# Tuning a nanobody against a Lactococcus phage protein

A leucine stood out among the threonines of the strands that formed this binding site. The target was a putative phage protein from Lactococcus, and the binder was a 116-residue nanobody. All structures and binding effects here were computed, not measured.

Target: MTQLSSSSLLHPEAPQEPTGVTLNKTTLTLAVGAKETLTASVEPVDAEDKTVTWSSSDETIATVSAEGEVEIIAEGLANIIASTVNGKTATCAVTGSAA

Starting nanobody: QVQLVESGGGLVQPGGRLRLSCAASGFDFSYYVAQWYRQSPGTERELVAAINEDGSLTDYGDSVKGRFTISRDNAKTTVYLEMNSLKPEDTATYYCSAVDQYGMYWGRGTQVTVSS

The predicted pose of the binder on its target:
């Protein structure tokens, strides 16, 4: 007897992988020297690994800490990117203005 | 109805030029940062250029700096990407976006192909 194909496989509930990430702000304008923390929300709420990695398109304009704290280094425009373990991303366009 | 519609893509030889346009409608474009992204199959979407709300500040990806120029005309609700000295590695689908502190709008993309 041939085994039933995929319908007979044991499929325990697999851990949820991230399907997306959202930021509390998608643009941000701050004076040089100012700081603000961005908050990332990983979907779905029951995702197994909700770790977010932060990066900046131009660290000479704006930096971001491992916790999502943005600091404005100079006048200009840069993008701050939040990334999930499986490569879902969200961005915040950050403008540094004169103090 | 919010829309962003890209145009101006096509096939071009290396060293060539293209001008992309992105027409915005259904919202007040002047309150939005405008951006160009690109993506090739199997790669992550990459920021190419960004321009702030009044057009006074720009940001470029390192690989396009000096070759590409972003600009906007808020009276025409349009953002542009002038692409010069095109290379095969610039081949991608180019997407326009408009972003404010609450969210992003995306266009459907226009294909740019640079091949000899």
């Amino acid at each position: 007897m041939t085994q039933l194909s995929s319908s007979s496989l044991l499929h325990p509930e697999a851990p949820q992988e991230p399907t997306g990430v959202t930021l509390n702000k998608t643009t941000l304008t701050l004076a040089v020297g100012a700081k603000e923390t961005l908050t990332a929300s990983v979907e779905p709420v029951d995702a197994e690994d909700k770790t977010v990695t932060w990066s900046s398109s131009d660290e000479t304009i704006a930096t971001v800490s491992a916790e999502g704290e943005v600091e404005i280094i100079a006048e200009g425009l840069a993008n701050i990117i939040a990334s999930t373990v499986n490569g879902k991303t969200a961005t915040c366009a950050v403008t540094g203005s004169a103090a | 109805q919010v829309q962003l519609v890209e145009s101006g893509g096509g096939l071009v030889q290396p060293g060539g030029r293209l001008r992309l346009s992105c027409a915005a409608s259904g919202f007040d474009f002047s309150y939005y940062v405008a951006q160009w992204y690109r993506q090739s199959p199997g790669t992550e979407r990459e920021l190419v250029a960004a321009i702030n709300e009044d057009g006074s500040l720009t940001d470029y990806g390192d690989s396009v700096k000096g070759r590409f120029t972003i600009s906007r005309d808020n009276a025409k609700t349009t953002v542009y990407l002038e692409m010069n000295s095109l290379k095969p590695e610039d081949t991608a689908t180019y997407y326009c976006s408009a972003v404010d502190q609450y969210g992003m709008y995306w266009g459907r993309g226009t294909q740019v192909t640079v091949s000899s």

Numbering is sequential along each chain rather than by an antibody scheme, and residues are the binder's unless marked as the target's.

Initially, CDR2 covered that leucine, target Leu77, while CDR3 lay along target Thr26 and Thr27. CDR1 and the framework met target Asn79, Thr91 and Ala93. Each variant was compared with the parent sequence, meaning the best design up to then.

## 1. Positions 59 and 100

The variant with glutamate in place of Asp59 and leucine in place of Asp100 was predicted to bind worse. Asp59 had hydrogen-bonded to target Ser57 and rested on target Leu77, despite the nearby like charge of target Asp58. Asp100 had made a backbone hydrogen bond with target Thr26. No reliable pose emerged, and either substitution could have disturbed these bonds.

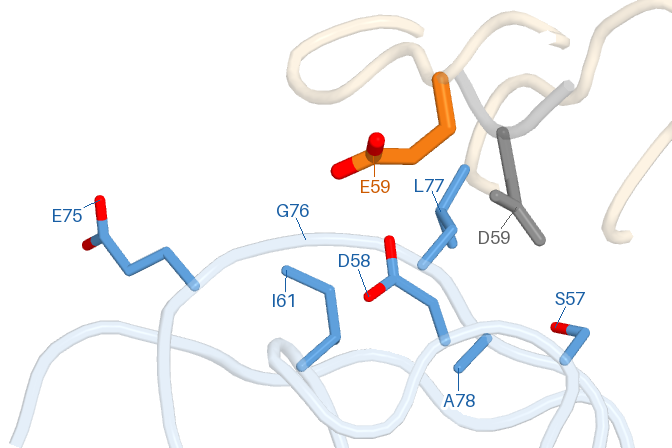
Glutamate (orange) in place of Asp59 (gray), with target residues including Ser57, Asp58 and Leu77 in blue. Each close-up shows one of several predicted models, with close polar atoms joined by dashes; the text counts only contacts that most of the models share.

## 2. Position 101

With asparagine in place of Gln101, the modelled binder held the target about as firmly. The shorter amide kept the backbone hydrogen bond to target Thr27, leaned on target Lys25 and added backbone bonding with target Thr26. These extra contacts brought no clear benefit, and the parent sequence stayed.

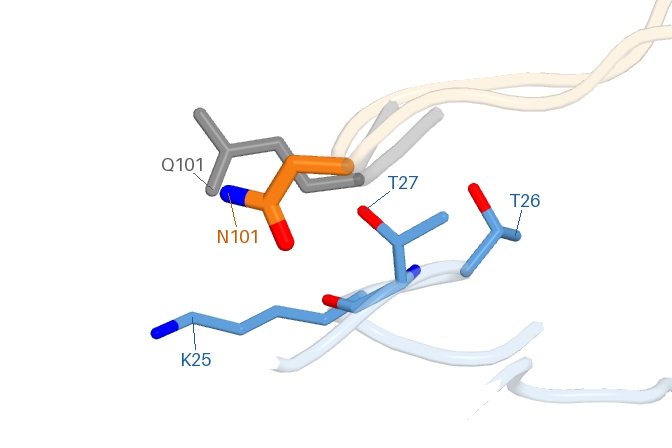
Asparagine in place of Gln101, beside target Lys25, Thr26 and Thr27.

## 3. Position 57

Threonine in place of Leu57 reduced predicted affinity. Leucine had lain against target Gly76, and the variant could not be placed with confidence. Glycine leaves its backbone open to packing, and a shorter, more polar side chain probably covered it poorly.

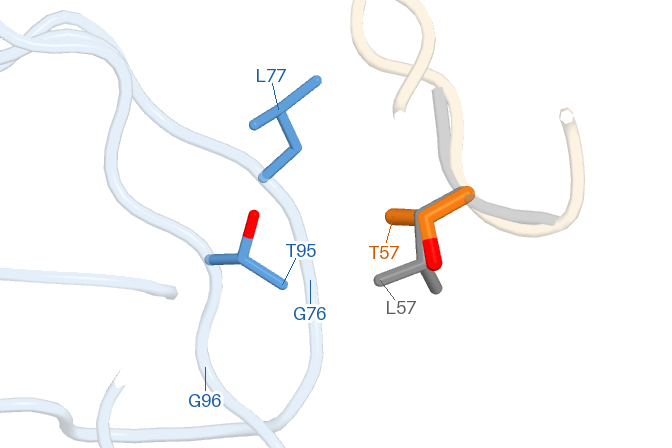
Threonine in place of Leu57, laid onto the parent's pose near target Gly76, Leu77 and Thr95.

## 4. Position 101

For glutamate in place of Gln101, predicted binding was up. This CDR3 residue kept its backbone hydrogen bond to target Thr27 and now lay against target Lys25, forming a salt bridge. Since glutamate is nearly the same size as glutamine, charge was the likely reason. The substitution was carried forward.

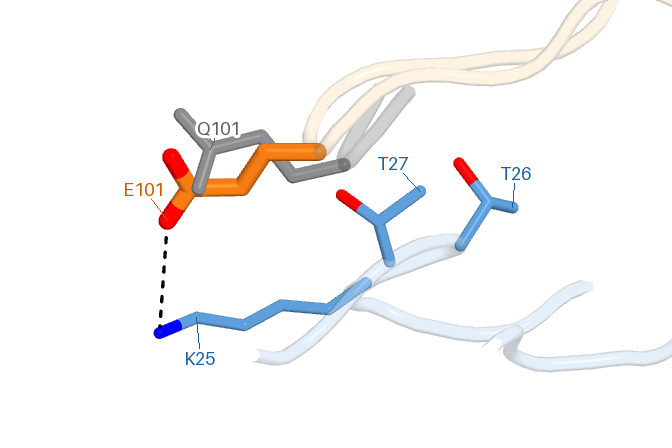
Glutamate in place of Gln101, beside target Lys25, Thr26 and Thr27.

## 5. Position 57

Within CDR2, phenylalanine in place of Leu57 increased computed affinity. In the parent sequence, leucine touched target Gly76 and Leu77, while the ring also reached target Glu75 and Thr95. A broad, flat side chain plausibly suited the surface around the glycine. Glu101 also gained a backbone hydrogen bond to target Thr26, and this variant became the parent sequence.

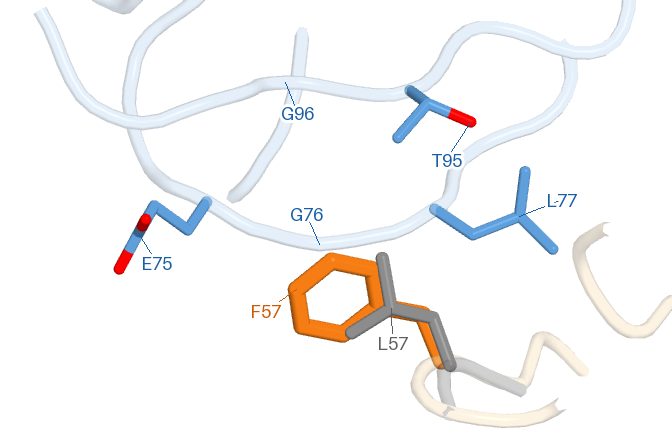
Phenylalanine in place of Leu57, with target Glu75, Gly76, Leu77 and Thr95.

## 6. Positions 52 and 101

The variant with leucine in place of Asn52 and tyrosine in place of Glu101 was predicted to bind far worse. Asn52 had only grazed target Leu77 and Thr95, whereas Glu101 had paired with target Lys25. Tyrosine cannot form that salt bridge, but with paired edits and no dependable pose, the cause remained uncertain.

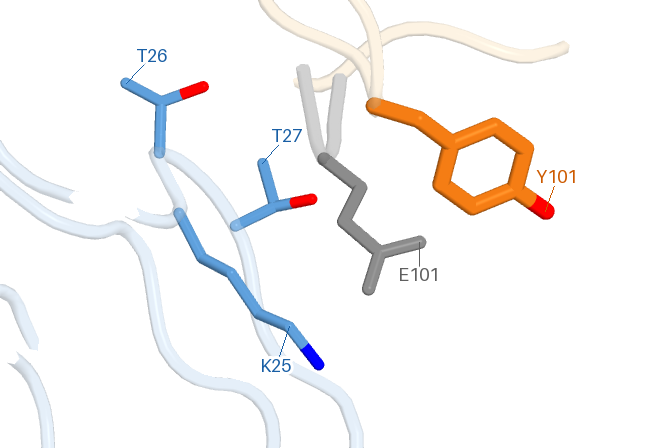
Tyrosine in place of Glu101, laid onto the parent's pose near target Lys25, Thr26 and Thr27.

## 7. Position 99

With alanine in place of Val99, the modelled binder held the target far less firmly. Valine had sat against target Thr26 and Thr27, whose methyl groups offer some nonpolar surface. Trimming it may have left CDR3 undersupported in this sequence, though the pose was too uncertain to tell.

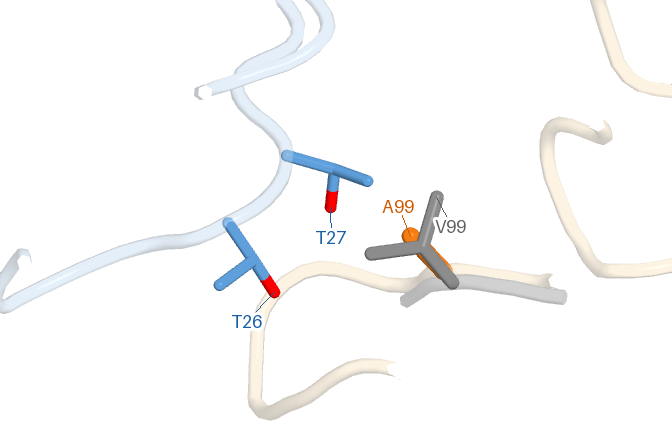
Alanine in place of Val99, beside target Thr26 and Thr27.

## 8. Positions 34 and 99

Methionine in place of both Ala34 and Val99 greatly reduced predicted affinity. Ala34 had made no lasting target contact, while Val99 had rested on target Thr26 and Thr27. The longer side chain might have caused crowding at either position, but no trustworthy pose showed where.

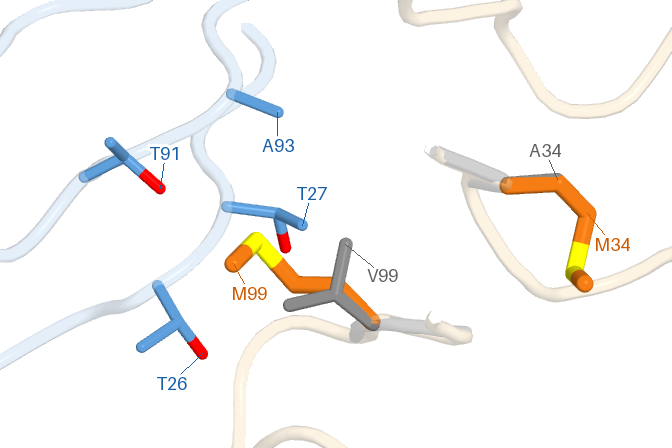
Methionine in place of Val99 and Ala34, laid onto the parent's pose near target Thr26, Thr27, Thr91 and Ala93.

## 9. Positions 101 and 102

For serine in place of Glu101 and lysine in place of Tyr102, predicted binding was sharply down. Serine removed the charge that paired with target Lys25. Tyr102 had only brushed target Thr26, but a lysine there might have repelled target Lys25. Both explanations were inferences, since the complex had no convincing pose.

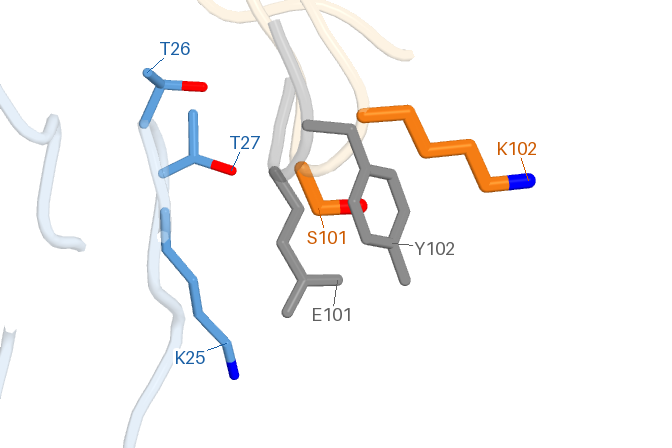
Serine in place of Glu101 and lysine in place of Tyr102, laid onto the parent's pose near target Lys25, Thr26 and Thr27.

## 10. Position 34

Within CDR1, methionine in place of Ala34 alone greatly decreased computed affinity. Neither residue consistently touched the target, yet Glu44 lost its packing against target Gly87, and Asp100 lost its backbone-to-backbone bond with target Thr27. Extra bulk perhaps distorted the nanobody itself. This substitution could therefore have accounted for variant 8.

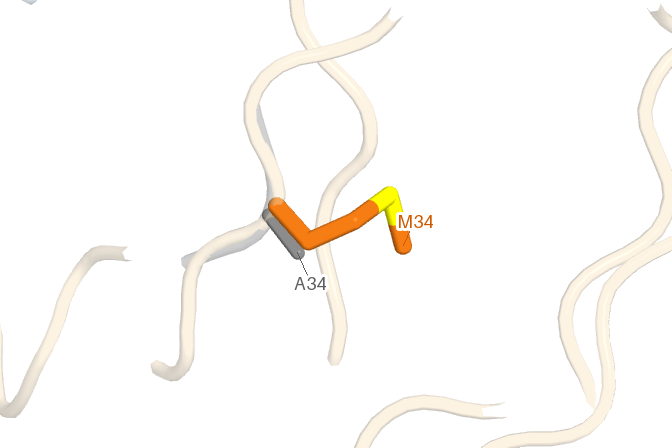
Methionine in place of Ala34, with no target residue close enough to draw.

## 11. Position 31

The variant with aspartate in place of Tyr31 was predicted to bind far worse. This CDR1 tyrosine had no persistent contact with the target, and the variant gave no reliable pose, so contacts did not explain the loss.

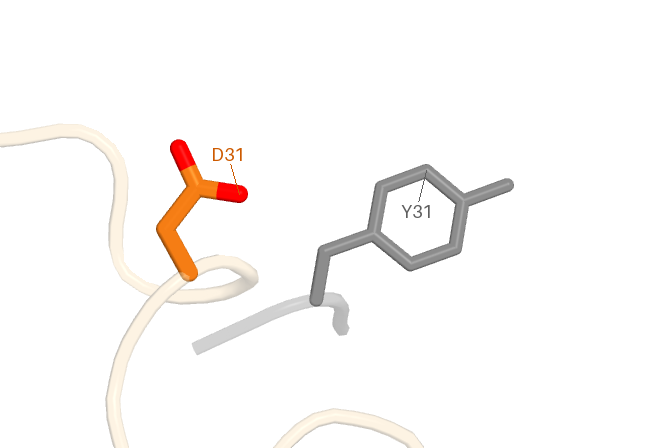
Aspartate in place of Tyr31, with no target residue within drawing range.

## 12. Positions 51 and 52

With valine in place of Ile51 and lysine in place of Asn52, the modelled binder held the target much less firmly. Position 51 skimmed target Leu77 before and after. Lysine settled against target Thr95, where asparagine had only grazed target Leu77 and Thr95. These modest changes explained neither the size of the loss nor which substitution caused it.

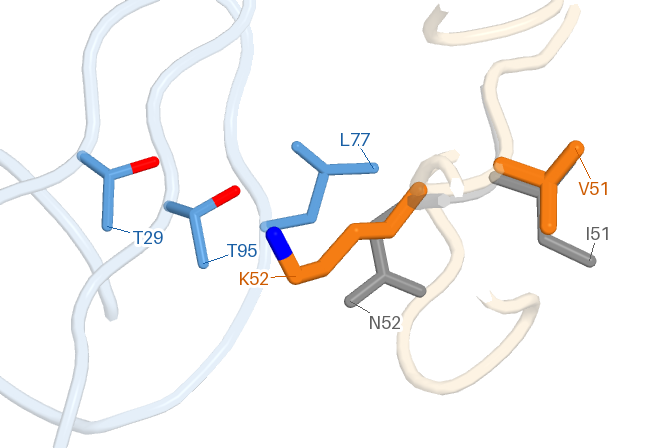
Lysine in place of Asn52 and valine in place of Ile51, with target Thr29, Leu77 and Thr95.

## 13. Positions 99 and 103

Alanine in place of Val99 together with histidine in place of Gly103 enhanced predicted affinity, and both were kept. Alanine made only light contact with target Thr26 and Thr27, while histidine preserved glycine's backbone hydrogen bond to target Thr26. Tyr102 gained packing against target Lys25, and Met104 eased off target Thr26.

Alanine alone had fared badly on the same parent sequence in variant 7, so histidine made the difference, perhaps by rearranging the loop. Whether histidine needed the alanine was not tested.

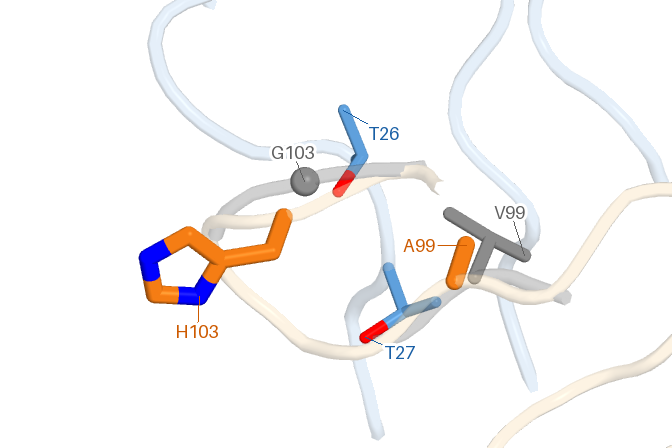
Alanine in place of Val99 and histidine in place of Gly103, beside target Thr26 and Thr27.

## 14. Positions 99 and 103

For isoleucine in place of Ala99 and arginine in place of His103, predicted binding was steeply down. Isoleucine pressed against target Thr27, but arginine lost the backbone hydrogen bond to target Thr26. The binder shifted, and Glu44 came away from target Gly87. The loop may not have accommodated both larger side chains.

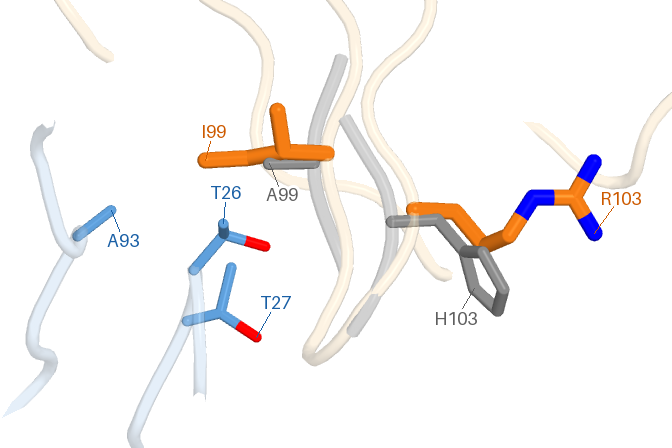
Isoleucine in place of Ala99 and arginine in place of His103, with target Thr26, Thr27 and Ala93.

## 15. Positions 57 and 102

Within the binder, isoleucine in place of Phe57 and asparagine in place of Tyr102 greatly decreased computed affinity. Phe57 had covered target Glu75, Gly76, Leu77 and Thr95, and Tyr102 had lain against target Lys25. Losing either aromatic surface could have mattered, and the variant could not be placed reliably.

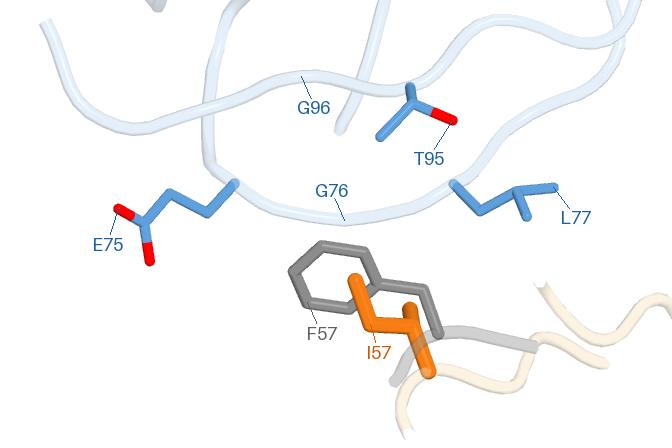
Isoleucine in place of Phe57, with target Glu75, Gly76, Leu77 and Thr95.

## 16. Positions 56 and 104

The variant with arginine in place of Ser56 and glutamine in place of Met104 was predicted to bind better, and it became the parent sequence. Unlike serine, arginine just reached target Glu75, possibly adding weak charge attraction. Methionine had brushed target Thr26 and Thr91, and glutamine brushed only the former. Elsewhere, Glu44 gained packing against target Lys88, while Gln35 lost its hydrogen bond to target Asn79. Neither substitution could be credited alone.

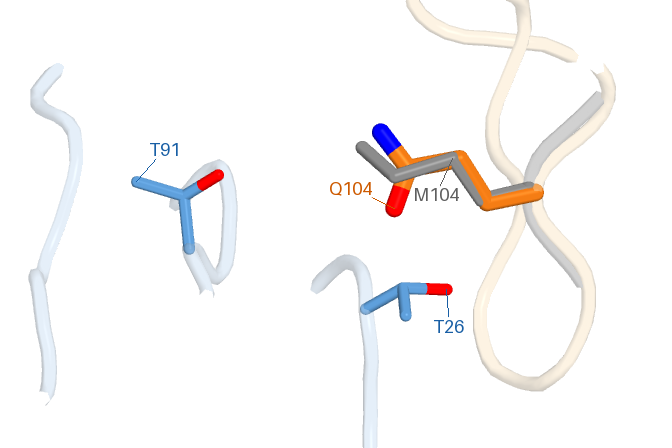
Glutamine in place of Met104, beside target Thr26 and Thr91.

## 17. Positions 28 and 31

With threonine in place of Asp28 and aspartate in place of Tyr31, the modelled binder held the target about as firmly, and the parent sequence stayed. Neither position engaged the target steadily, before or after. Contacts did not explain the contrast with variant 11. Removing Asp28 may have offset the new charge, or the intervening substitutions may have made the binder more tolerant.

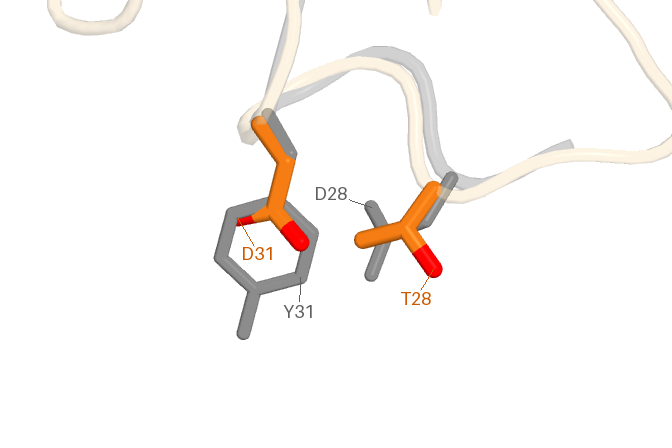
Threonine in place of Asp28 and aspartate in place of Tyr31, with no target residue near enough to show.

## 18. Positions 53 and 100

Serine in place of Glu53 with asparagine in place of Asp100 reduced predicted affinity. Serine gave up faint contacts with target Thr29 and Thr95, while asparagine retained the backbone bonds to target Thr26 and Thr27. However, Glu101 and His103 each lost a backbone hydrogen bond to target Thr26, and Glu44 left target Gly87. The cost seemed largely indirect and could have come from either substitution.

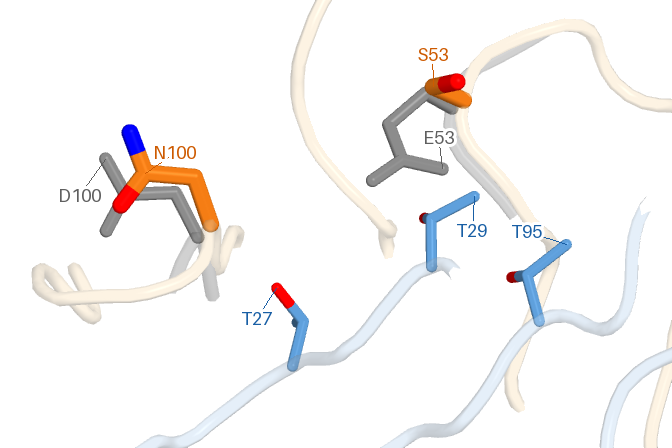
Asparagine in place of Asp100 and serine in place of Glu53, with target Thr27, Thr29 and Thr95.

## What the predictions favored

Variant 16 was the best design overall, with a confidently modelled interface and far better predicted binding than the start. It carried the new residues Arg56, Phe57, Ala99, Glu101, His103 and Gln104.

Final nanobody: QVQLVESGGGLVQPGGRLRLSCAASGFDFSYYVAQWYRQSPGTERELVAAINEDGRFTDYGDSVKGRFTISRDNAKTTVYLEMNSLKPEDTATYYCSAADEYHQYWGRGTQVTVSS

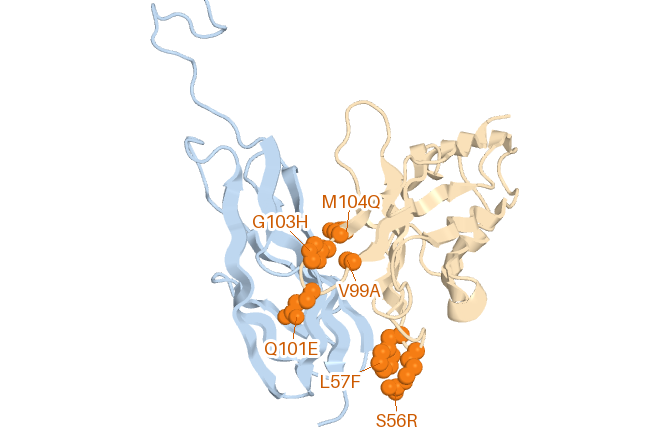
The whole final complex, with the target pale blue, the binder pale orange and side chains that differ from the start as orange spheres.

The predictions most clearly favored an acidic side chain at 101, facing target Lys25, and an aromatic ring at 57, covering the surface around target Gly76 and Leu77. In CDR3, Asp100, Glu101 and His103 supplied backbone hydrogen bonds along target Thr26 and Thr27, while Tyr102 rested on target Lys25. A small residue at 99 was favored only alongside His103.

Acidic and aliphatic residues completed the modelled interface. Glu44 formed a salt bridge with target Lys88, and Asp59 hydrogen-bonded to target Ser57 and Asn79. Val33 met target Thr27 and Ala93, and Leu47 met target Asn79.

The predictions argued against methionine at 34, threonine at 57 and, without accompanying changes, alanine at 99 or aspartate at 31. They also disfavored the paired substitutions that replaced Asn52, Asp100, Glu101 or Tyr102, or enlarged 99 and 103 together, although those variants left individual blame unresolved.